Target: Gsr3887 protein from Gloeobacter violaceus, sequence MTVNVAPIAEEDQSPQPVWVGPFAAARHLGYACARSMERLRPRMPEGICWVKLNSRTVRYNLDALELWAECQGSPDVWAAAVEELRAQRAARVGVL

Starting minibinder: SRDRARRIRRLLLSGFQEFKRFVERARGNRSEAERAKERMKRRIRRLIRKRRTRRSSRRIRLLARIILKLMETMIEELLSSRRS

Predicted structure:
């Protein structure tokens, strides 16, 4: 496995998710108030679009949020996007 | 500039819907489905490079990659179900 790895990554080949708080997430989706994110969370997959870091702190994946919003009419694309985002998250966490 | 990125993503999604309709009409003909995939790949490349695609967000490239993978999966699944 490690023999034919290309360790020299391209400059922007490692996309980093941008995890933001509720204010930035709401602004990115076009809502006026960060409280809108509380109403949306049950409609979005936890772990993909958002995570709780503790009982008071929520973070949102901007890439996932935009895909979720745009793919509302394309459920097969959204399902594939969820799989891709899960794979990217698993790779970043590594082996536990 | 965000409006342009959003338009490109919408064009990618609508192009994929056209691809799906064509593959379903191909009735399991692999050659026709593969040609449709190549046409869509050329369309994707044009959309990503069109105008100022250097500023295309990582989200545009992510969506394009998802669509490419989905097209491959759909062709293989369609052909597998047709063989029975």
């Amino acid at each position: 496995m490690t023999v034919n790895v290309a360790p020299i990554a391209e400059e922007d080949q490692s996309p980093q998710p941008v995890w933001v708080g509720p204010f930035a997430a709401a602004r990115h989706l076009g809502y006026a108030c960060a409280r809108s994110m509380e109403r949306l969370r049950p409609r979005m997959p936890e772990g993909i679009c958002w995570v709780k870091l503790n009982s008071r702190t929520v973070r949102y994946n901007l890439d996932a949020l935009e895909l979720w919003a745009e793919c509302q009419g394309s459920p097969d694309v959204w399902a594939a996007a969820v799989e891709e985002l899960r794979a990217q998250r698993a790779a970043r966490v590594g082996v536990l | 500039s965000r409006d342009r990125a959003r338009r490109i993503r919408r064009l990618l999604l609508s192009g994929f819907q056209e691809f799906k309709r064509f593959v379903e009409r191909a009735r399991g003909n692999r050659s026709e489905a593969e040609r449709a995939k190549e046409r869509m790949k050329r369309r994707i490349r044009r959309l990503i490079r069109k105008r100022r695609t250097r500023r295309s967000s990582r989200r545009i490239r992510l969506l394009a990659r998802i669509i490419l993978k989905l097209m491959e999966t759909m062709i293989e699944e369609l052909l597998s179900s047709r063989r029975s």

All structures and effects on binding are computational predictions, not measurements.

## Design 1

When F16N+Q17M+K20D+R58K is introduced into the starting binder, predicted binding declines sharply. No reliable pose emerges, so only the old contacts can be read. In the binder's first helix, F16 packs against target V77, Q17 grazes target S74 and K20 forms a salt bridge with target D76. Binder loop residue R58 engages target P15, the Q16 backbone and D63. Aspartate at 20 could turn attraction into repulsion, while asparagine at 16 offers little nonpolar surface.

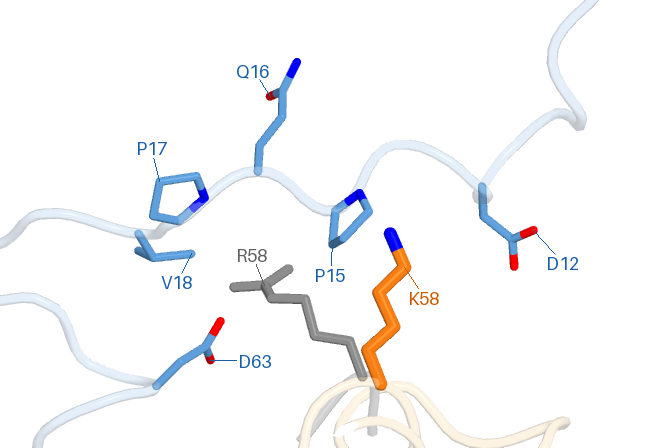
R58K laid onto the earlier pose near target P15, Q16 and D63, with the old side chain gray, the new one orange and target residues blue. Dashes in these pictures mark polar contacts in a single prediction; a bond that most other predictions lack is treated as absent in the text.

## Design 2

With R6Y+K20M+L62K+K69S, the binder is expected to bind far less tightly, and its placement becomes uncertain. Binder R6 only brushes target E70, but K20 and K69 pair with target D76 and E84, which methionine and serine cannot do. L62K also puts a charge where the binder's fourth helix meets target L67.

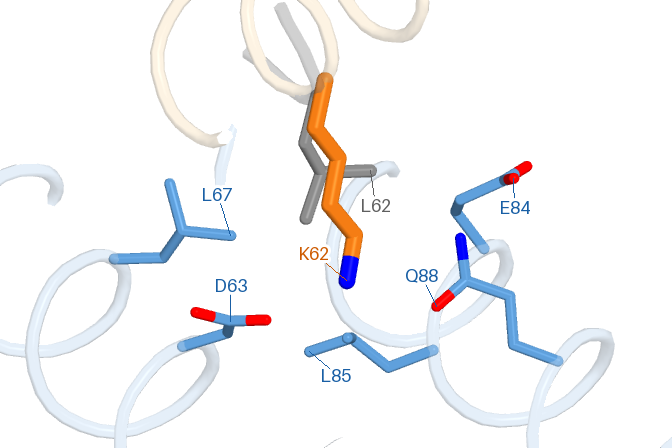
L62K laid onto the earlier pose near target L67, E84 and L85.

## Design 3

In silico, R6F+F16A+K20E+R59L should greatly lower affinity for the target. The model cannot place this variant with confidence. Alanine removes the ring resting on target V77, glutamate brings a like charge toward target D76, and leucine gives up binder R59's salt bridges with target D63 and E66. Their separate costs are unknown.

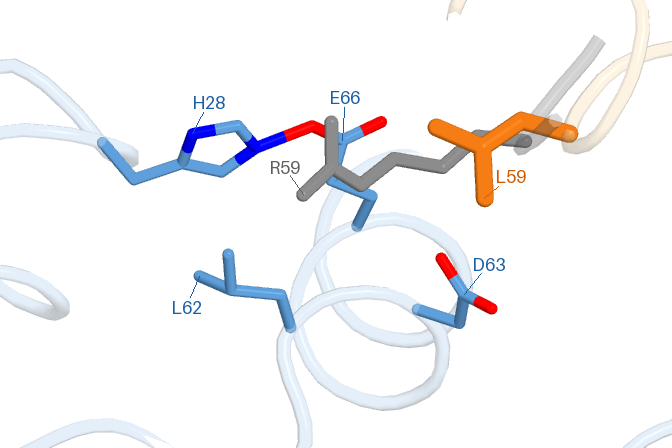
R59L with target L62, D63 and E66.

## Design 4

L13I+K20D leaves the binder's predicted hold much looser than the starting design's, again without a dependable pose. Binder L13 lies against target V77, and isoleucine keeps the hydrophobicity but branches closer to the backbone. Reversing the charge opposite target D76 is a plausible cause, though the altered shape may matter too.

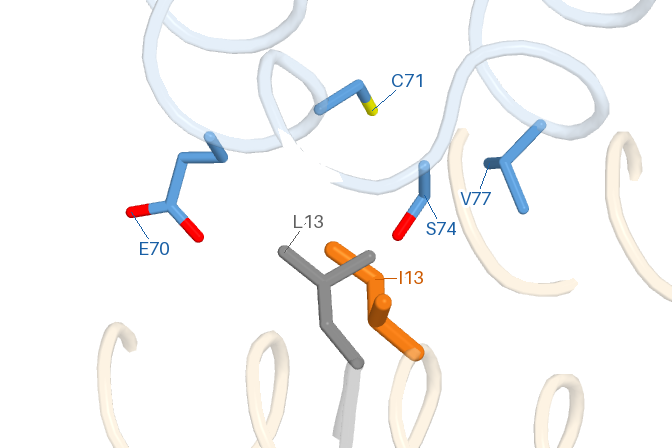
L13I with target E70, C71 and V77.

## Design 5

Predicted affinity following R6V+L13I+F16L+R58Y decreases relative to the starting binder. Binder I13 packs against target E70 instead of V77, and L16 scarcely reaches V77, suggesting poorer coverage of that valine. V6 remains marginal. Y58 trades the arginine's salt bridge for packing on target S14 and D63 and a hydrogen bond to Q88, while binder R55 takes over contacts with target P15 and Q16.

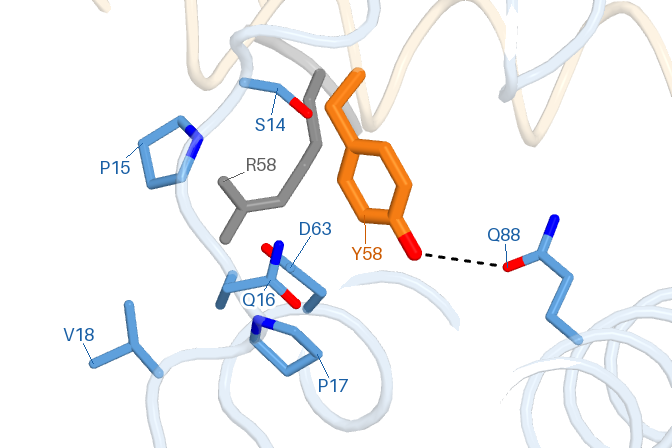
R58Y with target S14, P15, D63 and Q88.

## Design 6

When R9N+R59E is introduced, predicted binding holds roughly steady, and the starting binder remains the current lead. Binder N9 still touches target E70 but loses the salt bridges to it and E66. E59 sits near target D63 and E66, now sharing their charge. New contacts from binder R2 and R6 to target H28, and from R6 to target E70, may compensate. The original salt bridges here appear replaceable.

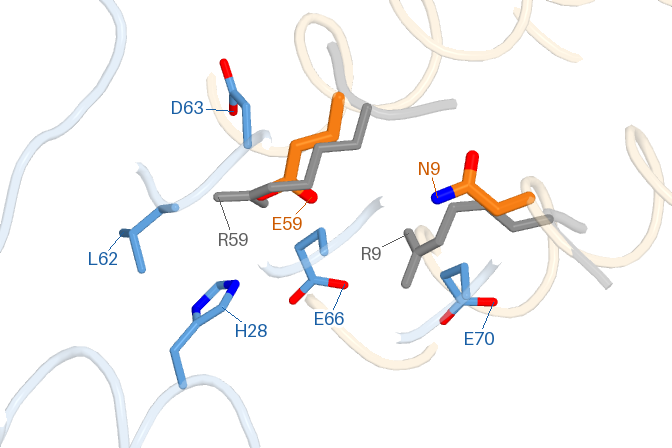
R9N+R59E with target D63, E66 and E70.

## Design 7

With L13F+F16A, the binder is expected to bind much less tightly, and no trustworthy pose is found. Both binder positions originally cover target V77. Enlarging one side chain while shrinking the other probably fails to rebuild the surface that fits around it.

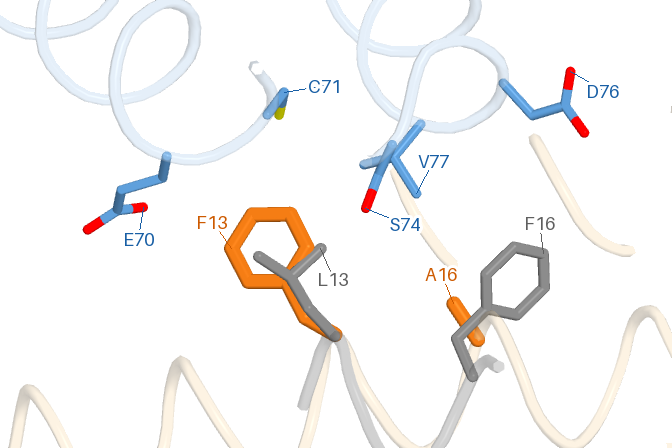
L13F+F16A with target E70, C71 and V77.

## Design 8

In silico, L13M+R54Y+L62V+L70T should lower affinity substantially, leaving the binding mode unresolved. Binder R54 has no lasting contact, but the leucines all meet nonpolar target residues: L13 touches V77, L62 touches L67, and L70 touches V77 and A80. Reshaping them together may loosen this packing, and valine and threonine also favor helices less than leucine does.

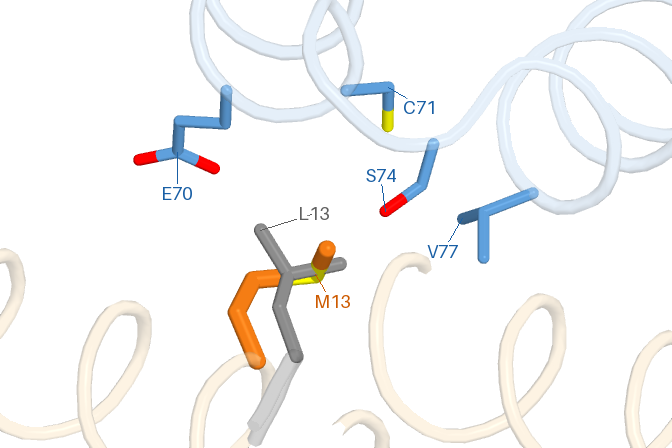
L13M with target E70, C71 and V77.

## Design 9

L13A+K20A+R58H+L63M leaves the modelled hold far looser than the current lead's, with no convincing pose. The alanines shorten the binder side chains reaching target V77 and D76. Histidine is a poor substitute for R58 in pairing with target D63, and methionine changes the shape that binder L63 presents to target L67.

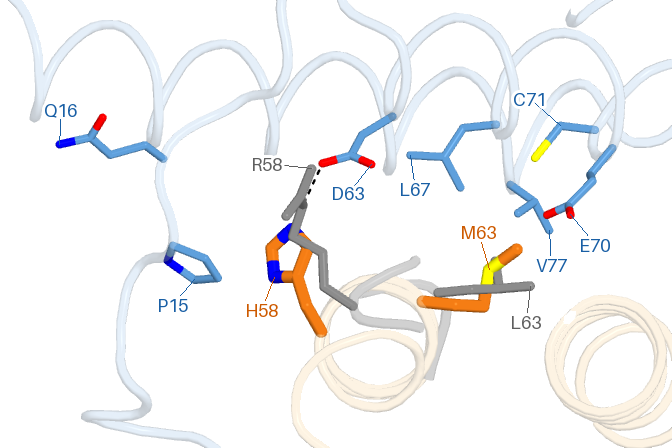
R58H+L63M with target P15, D63 and L67.

## Design 10

Predicted affinity following R9K+L13Y+R58Y+K69E falls steeply against the current lead, and the binder's position is uncertain. Lysine preserves the charge facing target E66 and E70, but tyrosine at 58 removes the one facing target D63. Y13 may crowd target V77, and E69 may repel target E84, the former partner of binder K69.

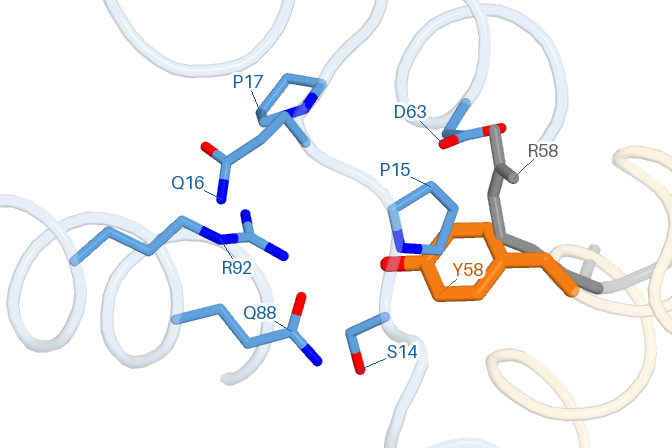
R58Y with target P15, D63 and Q88.

## Design 11

When L13N+R58N is introduced, predicted binding drops markedly and no pose is well supported. Asparagine at binder position 13 is a polar, unpromising partner for target V77. At 58 it lacks the charge and reach with which arginine engages target D63 and the Q16 backbone.

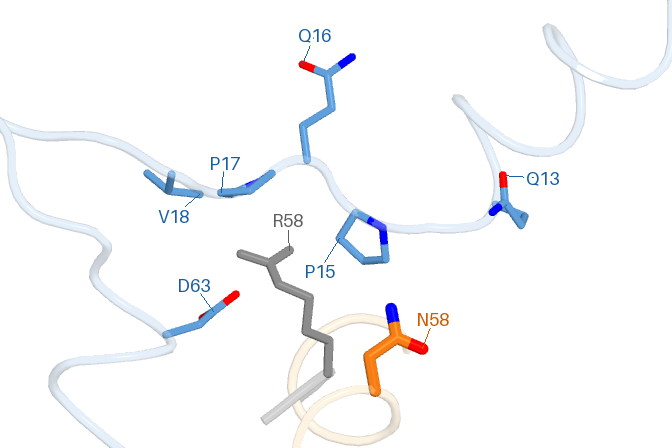
R58N with target P15, Q16 and D63.

## Design 12

With I66V+T73R, the binder is expected to bind more tightly, making this the current lead. In the binder's fourth helix, I66 packs against target A80, A81 and E84. The smaller V66 keeps the alanines and reaches V77 in place of E84, which binder L62 now touches. Binder R73 forms a salt bridge with target E83, where threonine had no lasting contact, although binder R58 loses its hydrogen bond to target Q16. The gain could come from closer packing, the added charge pair, or both.

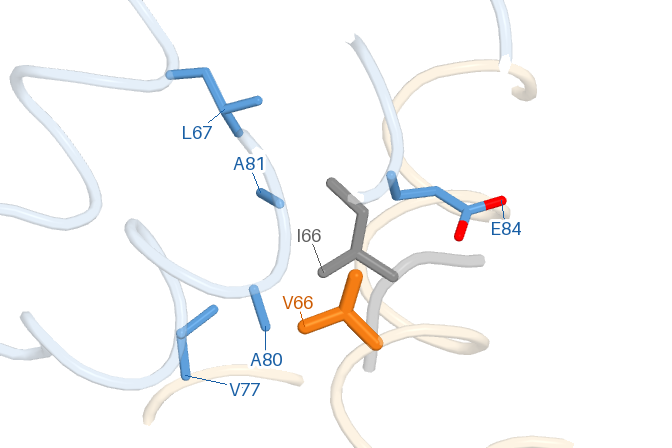
I66V with target V77, A80, A81 and E84.

## Design 13

In silico, L13K+F16I+R59I+L62Y should greatly lower affinity relative to the new lead. The pose shifts. Binder Y62 spreads from target E84 and L85 to Q13, S14, P15 and L67, and hydrogen bonds to the A81 and L85 backbones. Binder I59 keeps its packing on target D63 without the salt bridges. I16 still touches target V77, but K13 and V66 both leave it. The tyrosine's extra contacts apparently cannot offset these losses.

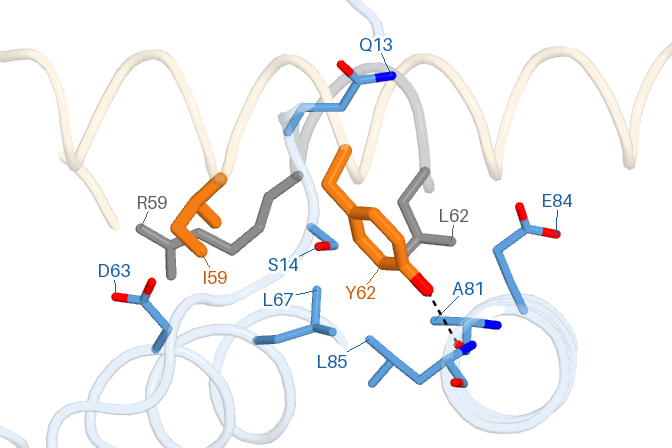
R59I+L62Y with target D63, L67, E84 and L85.

## Design 14

G28T+L70E leaves the predicted hold looser than the current lead's. Binder loop position 28 has no lasting target contact with either residue. Binder E70 retains leucine's contact with target A80 but not V77, and the salt bridge between binder R73 and target E83 disappears. These losses may matter in this context, as may replacing a flexible loop glycine.

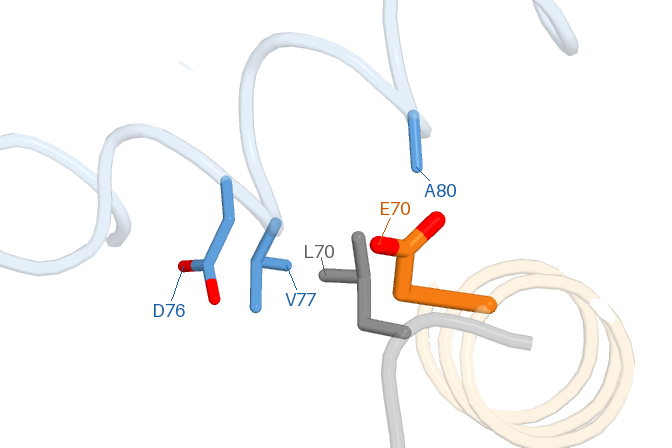
L70E with target D76, V77 and A80.

## Design 15

Predicted affinity following R10M+F16H+L47V+R59L increases over the current lead, and all four substitutions join I66V+T73R. Binder M10 packs against target E70, where arginine made no lasting contact, and H16 keeps a ring on target V77. L59 gives up the salt bridges but packs against target D63 and L67, while binder R2 pairs with target E66. Position 47 stays off the interface.

Binder L13 also gains target C71 and binder L70 gains target D76, though R73 loses its salt bridge. Broader packing plausibly explains the improvement. R59L also appears in design 3, so its value cannot be judged apart from the accompanying substitutions.

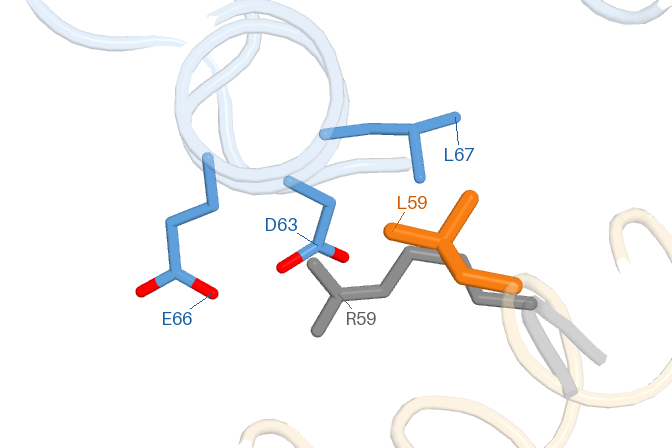
R59L with target D63, E66 and L67.

## Design 16

When R27G+I48M+R58P+L70E is introduced into the current lead, predicted binding improves, and all four are kept. Binder positions 27 and 48 make no lasting target contact before or after. R58 has by now lost its contacts, whereas P58 packs against target P15, P17 and D63 and may stiffen the binder's loop. Binder Q17 and R55 gain hydrogen bonds to the backbones of target G73 and Q13. Binder R2 gains packing on target L62, while R6 loses a salt bridge to target E66.

Binder E70 keeps target A80, loses V77 and lies near the like charge of target D76. Those contacts do not explain a gain, so L70E may simply be tolerated here.

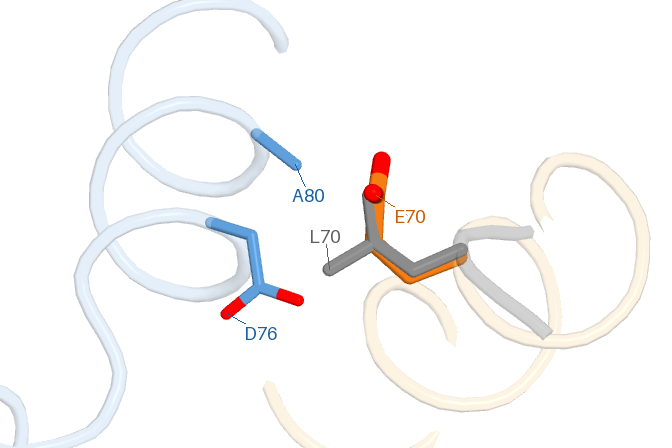
L70E near target D76 and A80, with the old binder laid onto the new pose.

## What the predictions favor

Design 16 is the best overall, with a confidently modelled interface and much stronger predicted binding than the start.

Final sequence: SRDRARRIRMLLLSGHQEFKRFVERAGGNRSEAERAKERMKRRIRRVMRKRRTRRSSPLIRLLARVILKEMERMIEELLSSRRS

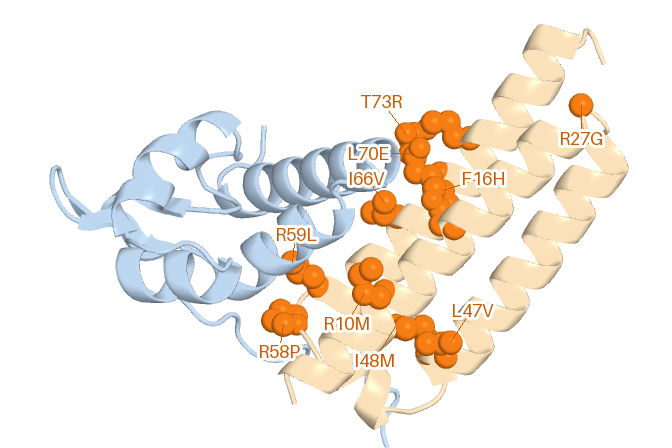
The final complex, with the target pale blue, the binder pale orange and side chains that differ from the start as orange spheres.

The predictions favor a close fit around target V77, supplied by binder L13, V66, I67 and a ring at 16, either phenylalanine or histidine. V66 also covers target A80 and A81. Leucines at binder 59 and 63 meet target L67, and binder L62 meets target E84 and L85. Binder M10 adds packing on target E70, and P58 fits against the target's proline-rich loop.

Around this core, basic side chains suit the target's acids: binder K20 for D76, R65 and K69 for E84, R2 for D63 and E66, and R9 for E66 and E70. Binder Q17 and R55 supply hydrogen bonds to the target backbone. The salt bridges from binder 9, 59 and 73 appear dispensable when other contacts compensate.

The predictions argue against replacing binder L13, K20, L62 or K69, or removing the ring at 16, since every design doing so fares worse. Acids at 20 or 69 and polar residues at 13 look especially unsuitable. Because substitutions always come in groups, these preferences are inferences rather than isolated effects.